The starting design was a helical minibinder of 71 residues: SDETAEEAKRFLAAIFPDTEEEERLFIRVAERVAERYARRTGRPPELAYEDGDALEEARREFSRERRRLRQ

Its target was a protein-tyrosine-phosphatase from Alcaligenaceae: MSSEFSSTVILVLCTGNVCRSPMAEALLRYHLAEQNLKATVLSRGLAAPVGRSPHEHARKIAEARGVPIRSDKRASSVTGGDMAAASVIFVMDNEHRRDIQKNYPGSAGKTFLLGQWQNCEILDPIDKPESFFESVWAQCDEGAREWVGRLKKVGMLS

In silico complex, binder last:
């Protein structure tokens, strides 16, 4: 088959790419796998501390849930190339959405809140206790699950 | 281009509505918002599908009208 579903690229953004988007990336991969669906999943930061490992709480929670963040994951800044190559872009809050509109206006039409279906913004857990990270994990999990279903429905995945 | 805007419109109309009736509603809402965008900005209406504020306006208006449809 010359047409490939593996060419679908899902890009997940938060500010630092150390807390929220690494968890969301792992969860999107998990939900794709659970439904035998193929897509490339990447996560980046709008202002990443490039090279930093994901937050310890994020890794611990992901491991405990059986959805580990890849051991080689490091914070990476989003590039214009990442934005252009993405089929769909997920962000955590409306501040991110407005930043994308301002800095990458050509990508605004494919940028959505991860928490769209829960009518929620997913808040930055940095400097918060592990229990707050658990709530962020749950929000990312539900958002990822719902979005994978929606993307499948519209024929973007199979 | 017109093709890019049409693709964006079709994608949005597929992702948010749950039924064909809601899809028709979404298209009508989106076109109305695009016309307001054009009047407000002086730009072609199809550029509304690349404008995040216009898209959010369309989503909110669609959600409001969908609730009435479902009652």
């Amino acid at each position: 088959m010359s047409s490939e579903f593996s060419s679908t690229v899902i890009l997940v953004l938060c500010t630092g790419n150390v807390c929220r988007s690494p968890m969301a990336e792992a969860l999107l991969r998990y939900h794709l796998a659970e439904q035998n669906l193929k897509a490339t999943v990447l996560s980046r930061g709008l202002a990443a501390p490039v090279g930093r490992s994901p937050h310890e709480h994020a890794r611990k929670i992901a491991e405990a849930r059986g959805v580990p963040i890849r051991s080689d994951k490091r914070a990476s800044s989003v590039t214009g190339g990442d934005m252009a190559a993405a089929s769909v872009i997920f962000v955590m809050d409306n501040e991110h959405r407005r930043d994308i509109q301002k800095n990458y206006p050509g990508s605004a039409g494919k940028t959505f809140l991860l928490g769209q279906w829960q009518n929620c913004e997913i808040l930055d857990p940095i400097d918060k206790p592990e229990s707050f990270f658990e709530s962020v994990w749950a929000q990312c999990d539900e958002g990822a699950r719902e979005w994978v279903g929606r993307l499948k429905k519209v024929g973007m995945l199979s | 281009s017109d093709e890019t805007a049409e693709e964006a419109k079709r994608f949005l109309a597929a992702i948010f509505p749950d039924t064909e009736e809601e899809e028709r509603l979404f298209i009508r809402v989106a076109e109305r918002v695009a016309e307001r965008y054009a009047r407000r900005t002086g730009r072609p209406p199809e550029l509304a599908y690349e404008d995040g504020d216009a898209l959010e306006e369309a989503r909110r208006e669609f959600s409001r009208e969908r609730r009435r449809l479902r009652q």

All structures and binding effects described here were computed, not measured. The binder's first helix lay against a largely hydrophobic target patch that included F112, W117 and V154. The following loop formed a salt bridge with target R150, and the fourth helix met target Q101 and G109. Substitution positions always refer to the binder.

## Variant 1: positions 12 and 15

We begin in the first helix, with L to F at position 12 and I to L at position 15. L12 had touched target F112, while I15 had nestled among target W147, R150, L151 and V154.

Per the model, the pair probably lowered affinity. The binder could not be placed reliably, but since both substitutions were hydrophobic, shape may have been the problem.

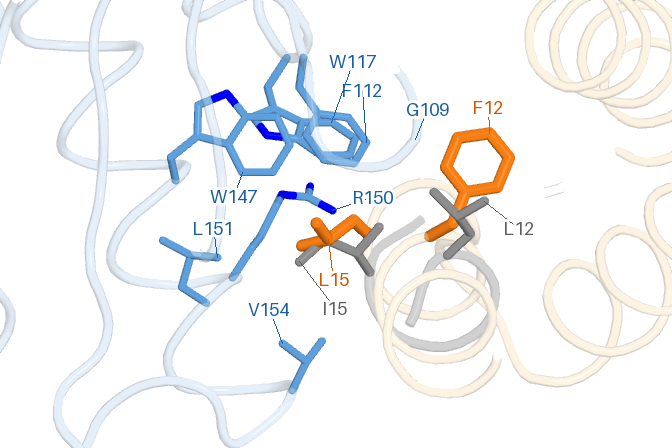
Substitutions L to F at 12 and I to L at 15 near target F112 and W147, with old side chains gray, new ones orange and target residues blue. Only one of the repeated predictions is pictured each time, with dashes for its possible hydrogen bonds; a bond that most other predictions lack is treated as absent in the text.

## Variant 2: positions 14 and 15

The starting design next received A to V at position 14, beside target V154, and I to Q at position 15, within the hydrophobic patch.

Given these substitutions, the model expected diminished binding. The new contacts were uncertain, though a polar amide would plausibly be a poor replacement for isoleucine there.

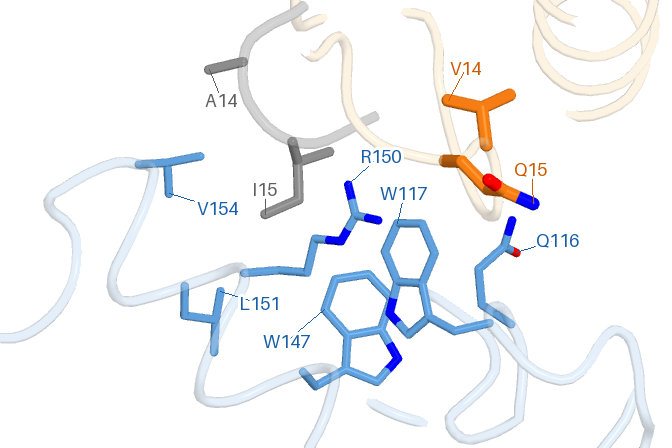
A to V at 14 and I to Q at 15, overlaid on the earlier pose near target W147 and V154.

## Variant 3: positions 14 and 51

A to L at position 14 came with D to L at loop position 51. A14 had rested on target V154, and D51 had grazed target Q101.

In this model, the pair appeared to leave the binder worse at binding, with no dependable placement. Leucine may have needed more room than position 14 offered.

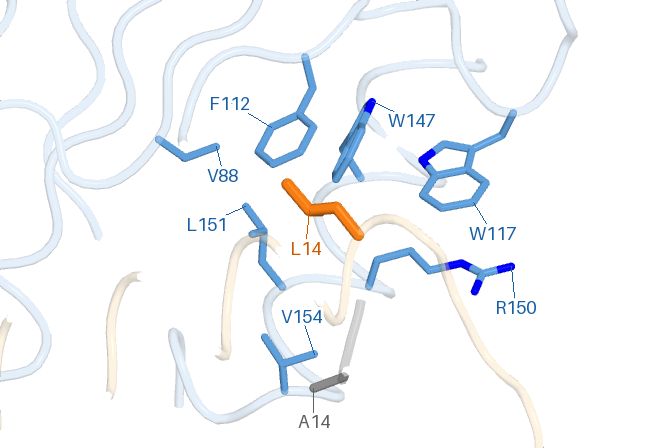
A to L at 14, overlaid on the earlier pose near target L151 and V154.

## Variant 4: positions 14 and 50

A to L at position 14, the contact with target V154, was now paired with E to F at position 50, where the third helix had brushed target P105 and A108.

Predicted binding dropped, and the pose was unresolved. Crowding at 14 again seemed possible, although it was never tested alone.

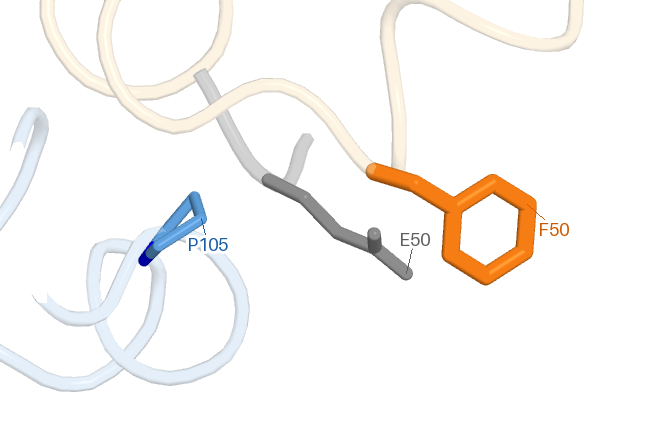
E to F at 50, overlaid on the earlier pose near target P105.

## Variant 5: positions 52 and 53

In the fourth helix came G to D at position 52 and D to W at position 53. G52 had shared a backbone hydrogen bond with target Q101, which D53 only skimmed.

This mutant's computed binding was diminished. Without a trustworthy structure, the effects of moving a charge and adding a bulky ring remained unclear.

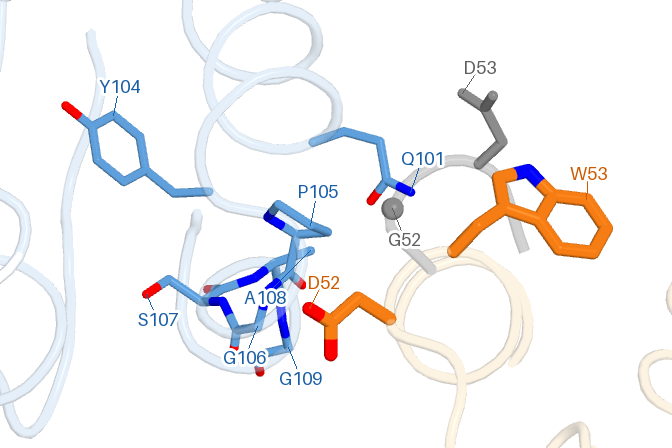
G to D at 52 and D to W at 53, overlaid on the earlier pose near target Q101 and A108.

## Variant 6: positions 11 and 50

F to V at position 11 accompanied E to H at position 50. F11 had pressed against target F112, V154 and M156, while E50 lay at the fringe, by target P105.

For this pair, modelled binding went down. The arrangement was uncertain, but valine probably could not cover the surface that the ring had.

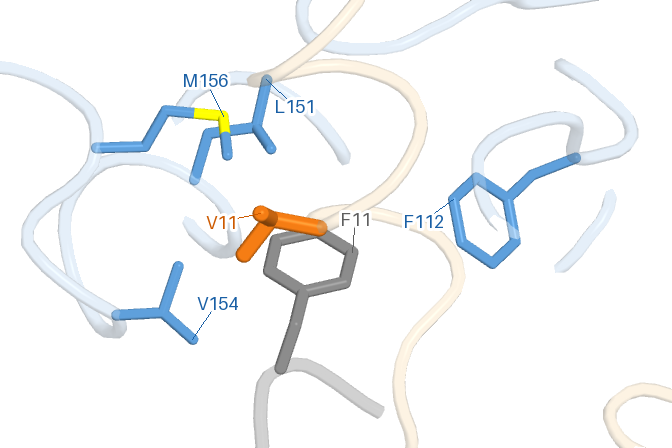
F to V at 11, overlaid on the earlier pose near target F112, V154 and M156.

## Variant 7: positions 50 and 53

E to R at position 50 and D to S at position 53 replaced acids in light contact with the target, at P105 and A108 and at Q101 respectively.

Per the model, this probably lowered affinity. No reliable complex emerged, and such faint original contacts did not explain the result.

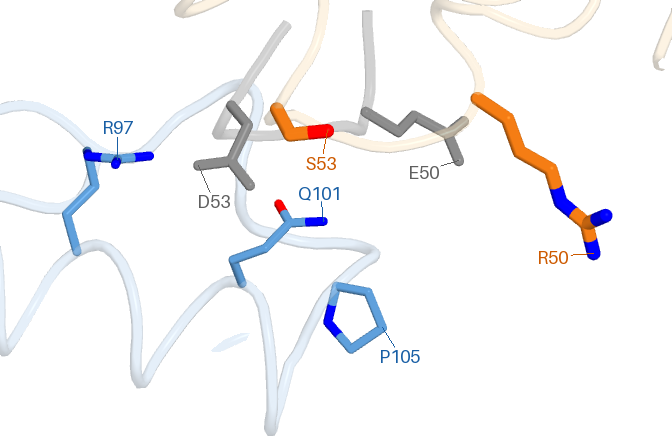
E to R at 50 and D to S at 53, overlaid on the earlier pose near target Q101 and P105.

## Variant 8: positions 18 and 56

Next came D to M at position 18 and E to Q at position 56. D18 had formed the salt bridge with target R150, and E56 had just reached target R97.

The model expected weaker binding and could not settle on a pose. Neutralizing acids that faced arginines may have cost electrostatic attraction.

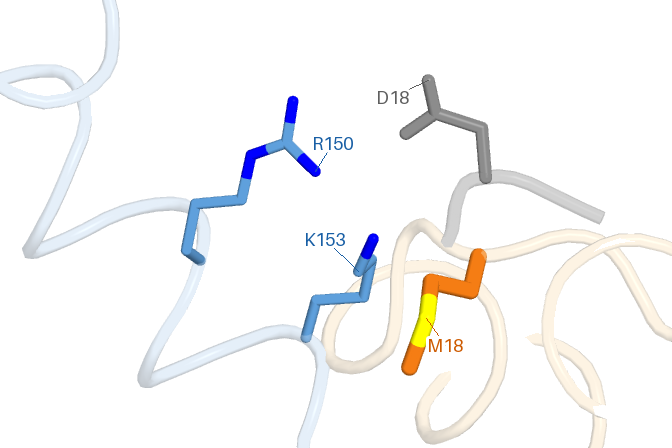
D to M at 18, overlaid on the earlier pose near target R150 and K153.

## Variant 9: positions 53 and 56

D to W at position 53 was combined with E to D at position 56. The old residues had made glancing contact with target Q101 and R97, respectively.

In this model, the binder appeared worse at binding, and its placement was doubtful. Tryptophan was the more drastic substitution, but the contacts did not reveal a cause.

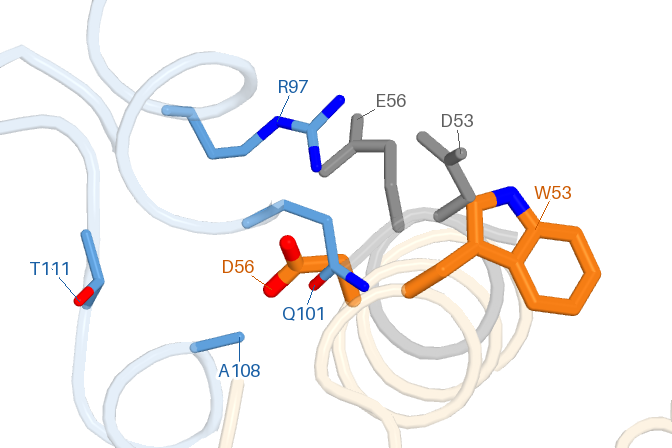
D to W at 53 and E to D at 56, overlaid on the earlier pose near target R97 and Q101.

## Variant 10: positions 11 and 12

Still on the starting design, F to G at position 11 and L to A at position 12 changed two residues that had leaned on target F112.

Predicted binding fell, with no clear docking arrangement. Such small residues probably left hydrophobic surface uncovered, and glycine may also have loosened the helix.

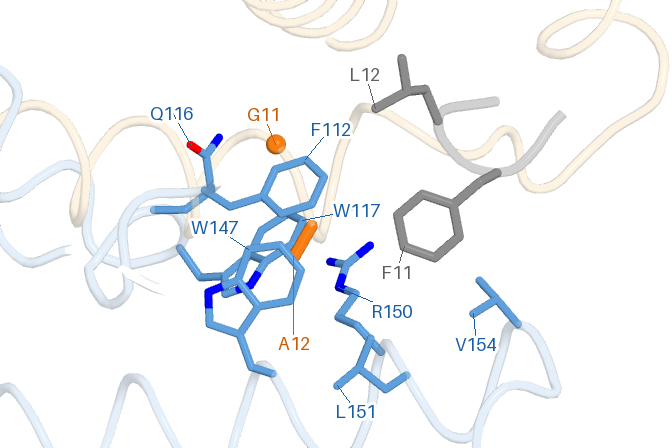
F to G at 11 and L to A at 12, overlaid on the earlier pose near target F112 and V154.

## Variant 11: positions 12 and 52

L to Q at position 12 came with G to F at position 52. L12 had touched target F112, and G52 had offered only its backbone hydrogen bond with target Q101.

This mutant's predicted binding was greatly enhanced, making it the best design so far. F52 kept that bond and settled against target R97, I100, Q101, A108 and T111. Q12 still met target F112 and added a hydrogen bond to the backbone of target G109.

The first helix adjusted too. F11 gained target V88 and K110, F11 and A14 lost target V154, and I15 traded packing against target R150 for F112. The new ring probably filled space that glycine had left empty, while the amide satisfied a backbone polar group, but neither substitution could be credited alone.

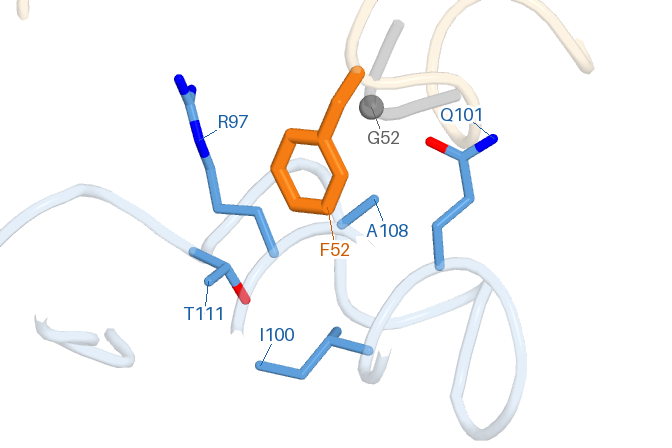
G to F at 52, with target R97, I100, Q101, A108 and T111.

## Variant 12: positions 56 and 63

That design then received E to D at position 56 and S to E at position 63. E56 by now formed a salt bridge with target R97, while S63 had no lasting target contact.

Here, computed binding went up, and this became the best design so far. D56 kept the bridge, E63 found no steady partner, and A14 regained target V154. The shorter acid may have held the bridge with less flexibility, but it had also appeared in the poorer variant 9, so the background or the accompanying substitution likely mattered.

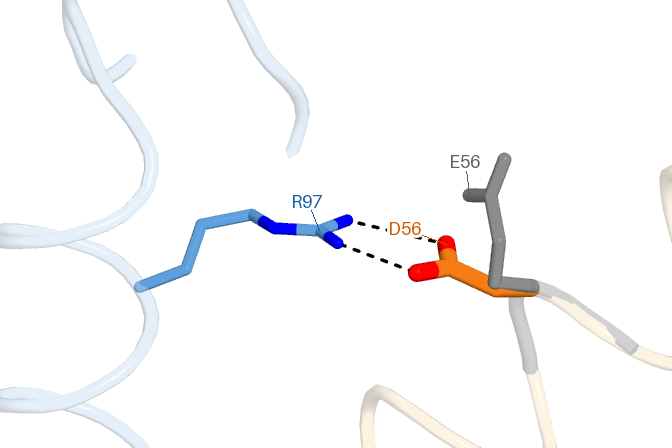
E to D at 56, with target R97.

## Variant 13: positions 11 and 18

On this background came F to T at position 11 and D to Q at position 18. F11 had contacted target V88, K110, F112 and M156, and D18 had bridged to target R150 and K153.

Per the model, affinity probably fell sharply. The pose was unreliable, plausibly because aromatic packing and charge pairing were removed together.

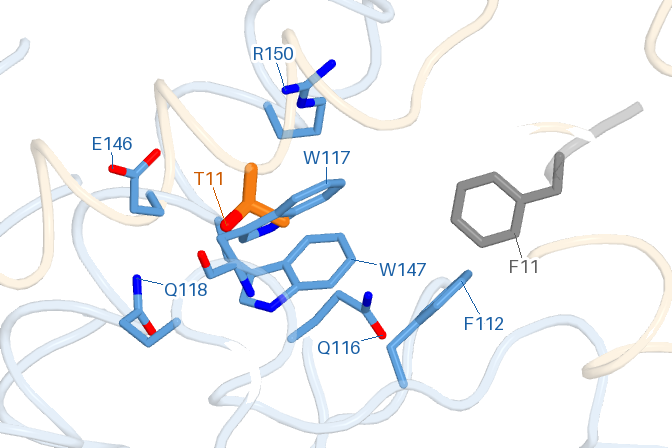
F to T at 11, overlaid on the earlier pose with target F112 and W117.

## Variant 14: positions 35 and 37

E to R at position 35 and Y to W at position 37 altered the second helix, where neither old residue had consistently touched the target.

Given this pair, the model expected greatly diminished binding. Neither new residue made steady target contact, yet the pose shifted. The contacts offered no explanation, though the binder's own packing may have changed.

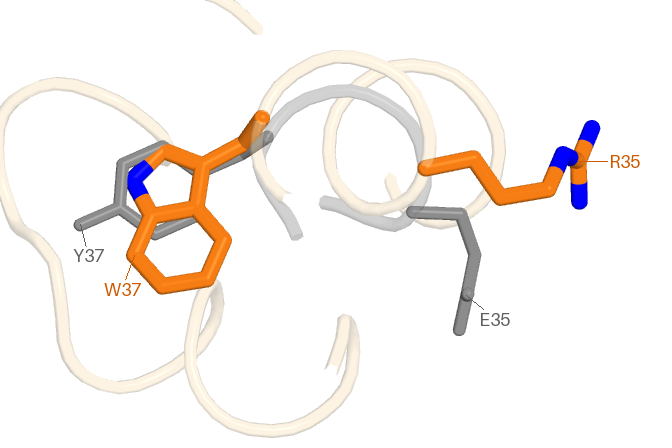
E to R at 35 and Y to W at 37, with the old binder overlaid on the new pose and no target residue close enough to draw.

## Variant 15: positions 14 and 52

A to Y at position 14 joined F to E at position 52. A14 had sat against target V154, and F52 against target I100, A108 and their neighbors.

In this model, the binder appeared far worse at binding and could not be positioned with confidence. Glutamate probably could not replace the ring's packing, and tyrosine may have crowded position 14.

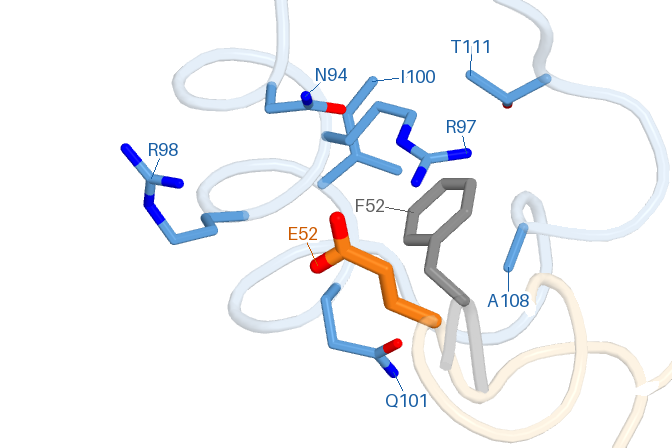
F to E at 52, overlaid on the earlier pose near target R97, I100 and A108.

## Variant 16: positions 12 and 52

Here the substitutions were Q to S at position 12 and F to S at position 52. Q12 had engaged target G109 and F112, and F52 the surface around target I100.

Modelled binding dropped steeply, leaving the contacts undefined. Serine was probably too short to reproduce either residue's interactions.

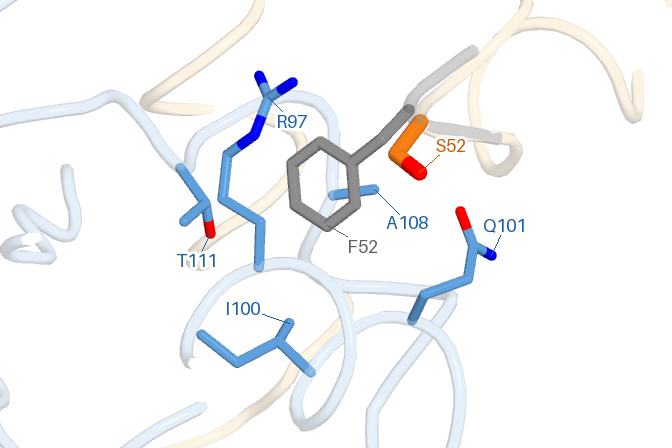
F to S at 52, overlaid on the earlier pose near target I100, A108 and T111.

## Variant 17: positions 8 and 16

A to S at position 8 accompanied F to E at position 16. A8 had grazed target G109, while F16 had lain against target F112, Q116 and W117.

This mutant's predicted binding was greatly diminished. No dependable pose was found, but putting a charge against aromatic target residues was a likely cost.

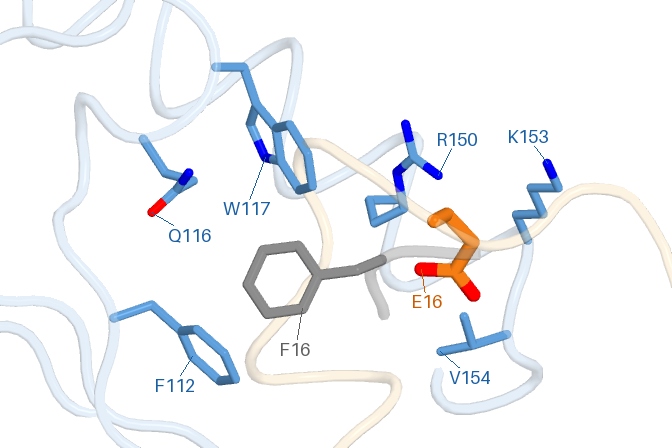
F to E at 16, overlaid on the earlier pose near target F112, Q116 and W117.

## The resulting design and its interface

The best design overall was variant 12: SDETAEEAKRFQAAIFPDTEEEERLFIRVAERVAERYARRTGRPPELAYEDFDALDEARREFERERRRLRQ

It carried L to Q at position 12, G to F at position 52, E to D at position 56 and S to E at position 63. Its interface was confidently modelled, and its predicted binding was far better than that of the start.

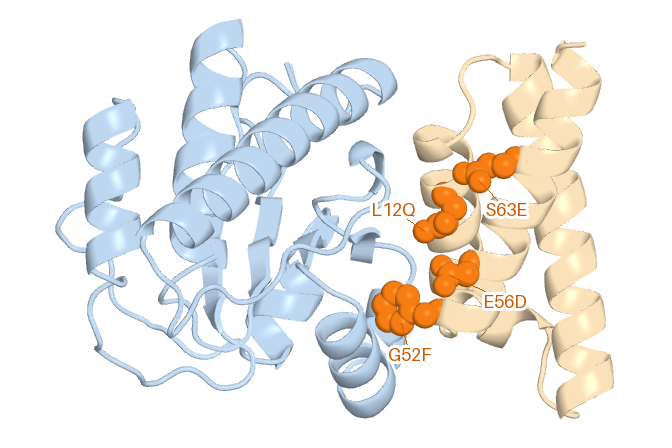
The final complex, with the target pale blue, the binder pale orange and side chains that differ from the start as orange spheres.

Because substitutions came in pairs, the preferences at single positions remained inferences. The predictions favored a hydrophobic first helix around target F112, with aromatic rings at 11 and 16, isoleucine at 15 and a small residue at 14. They also favored phenylalanine at 52, against target I100 and A108. Around these anchors, they favored glutamine at 12 to reach the backbone of target G109, an acid at 18 for target R150 and K153, and another at 56 for target R97.

The predictions argued against shrinking the aromatic anchors or making them polar, enlarging position 14, and removing the acids at the interface's edge. They also advised caution in the second helix, where substitutions without steady target contact still greatly weakened modelled binding.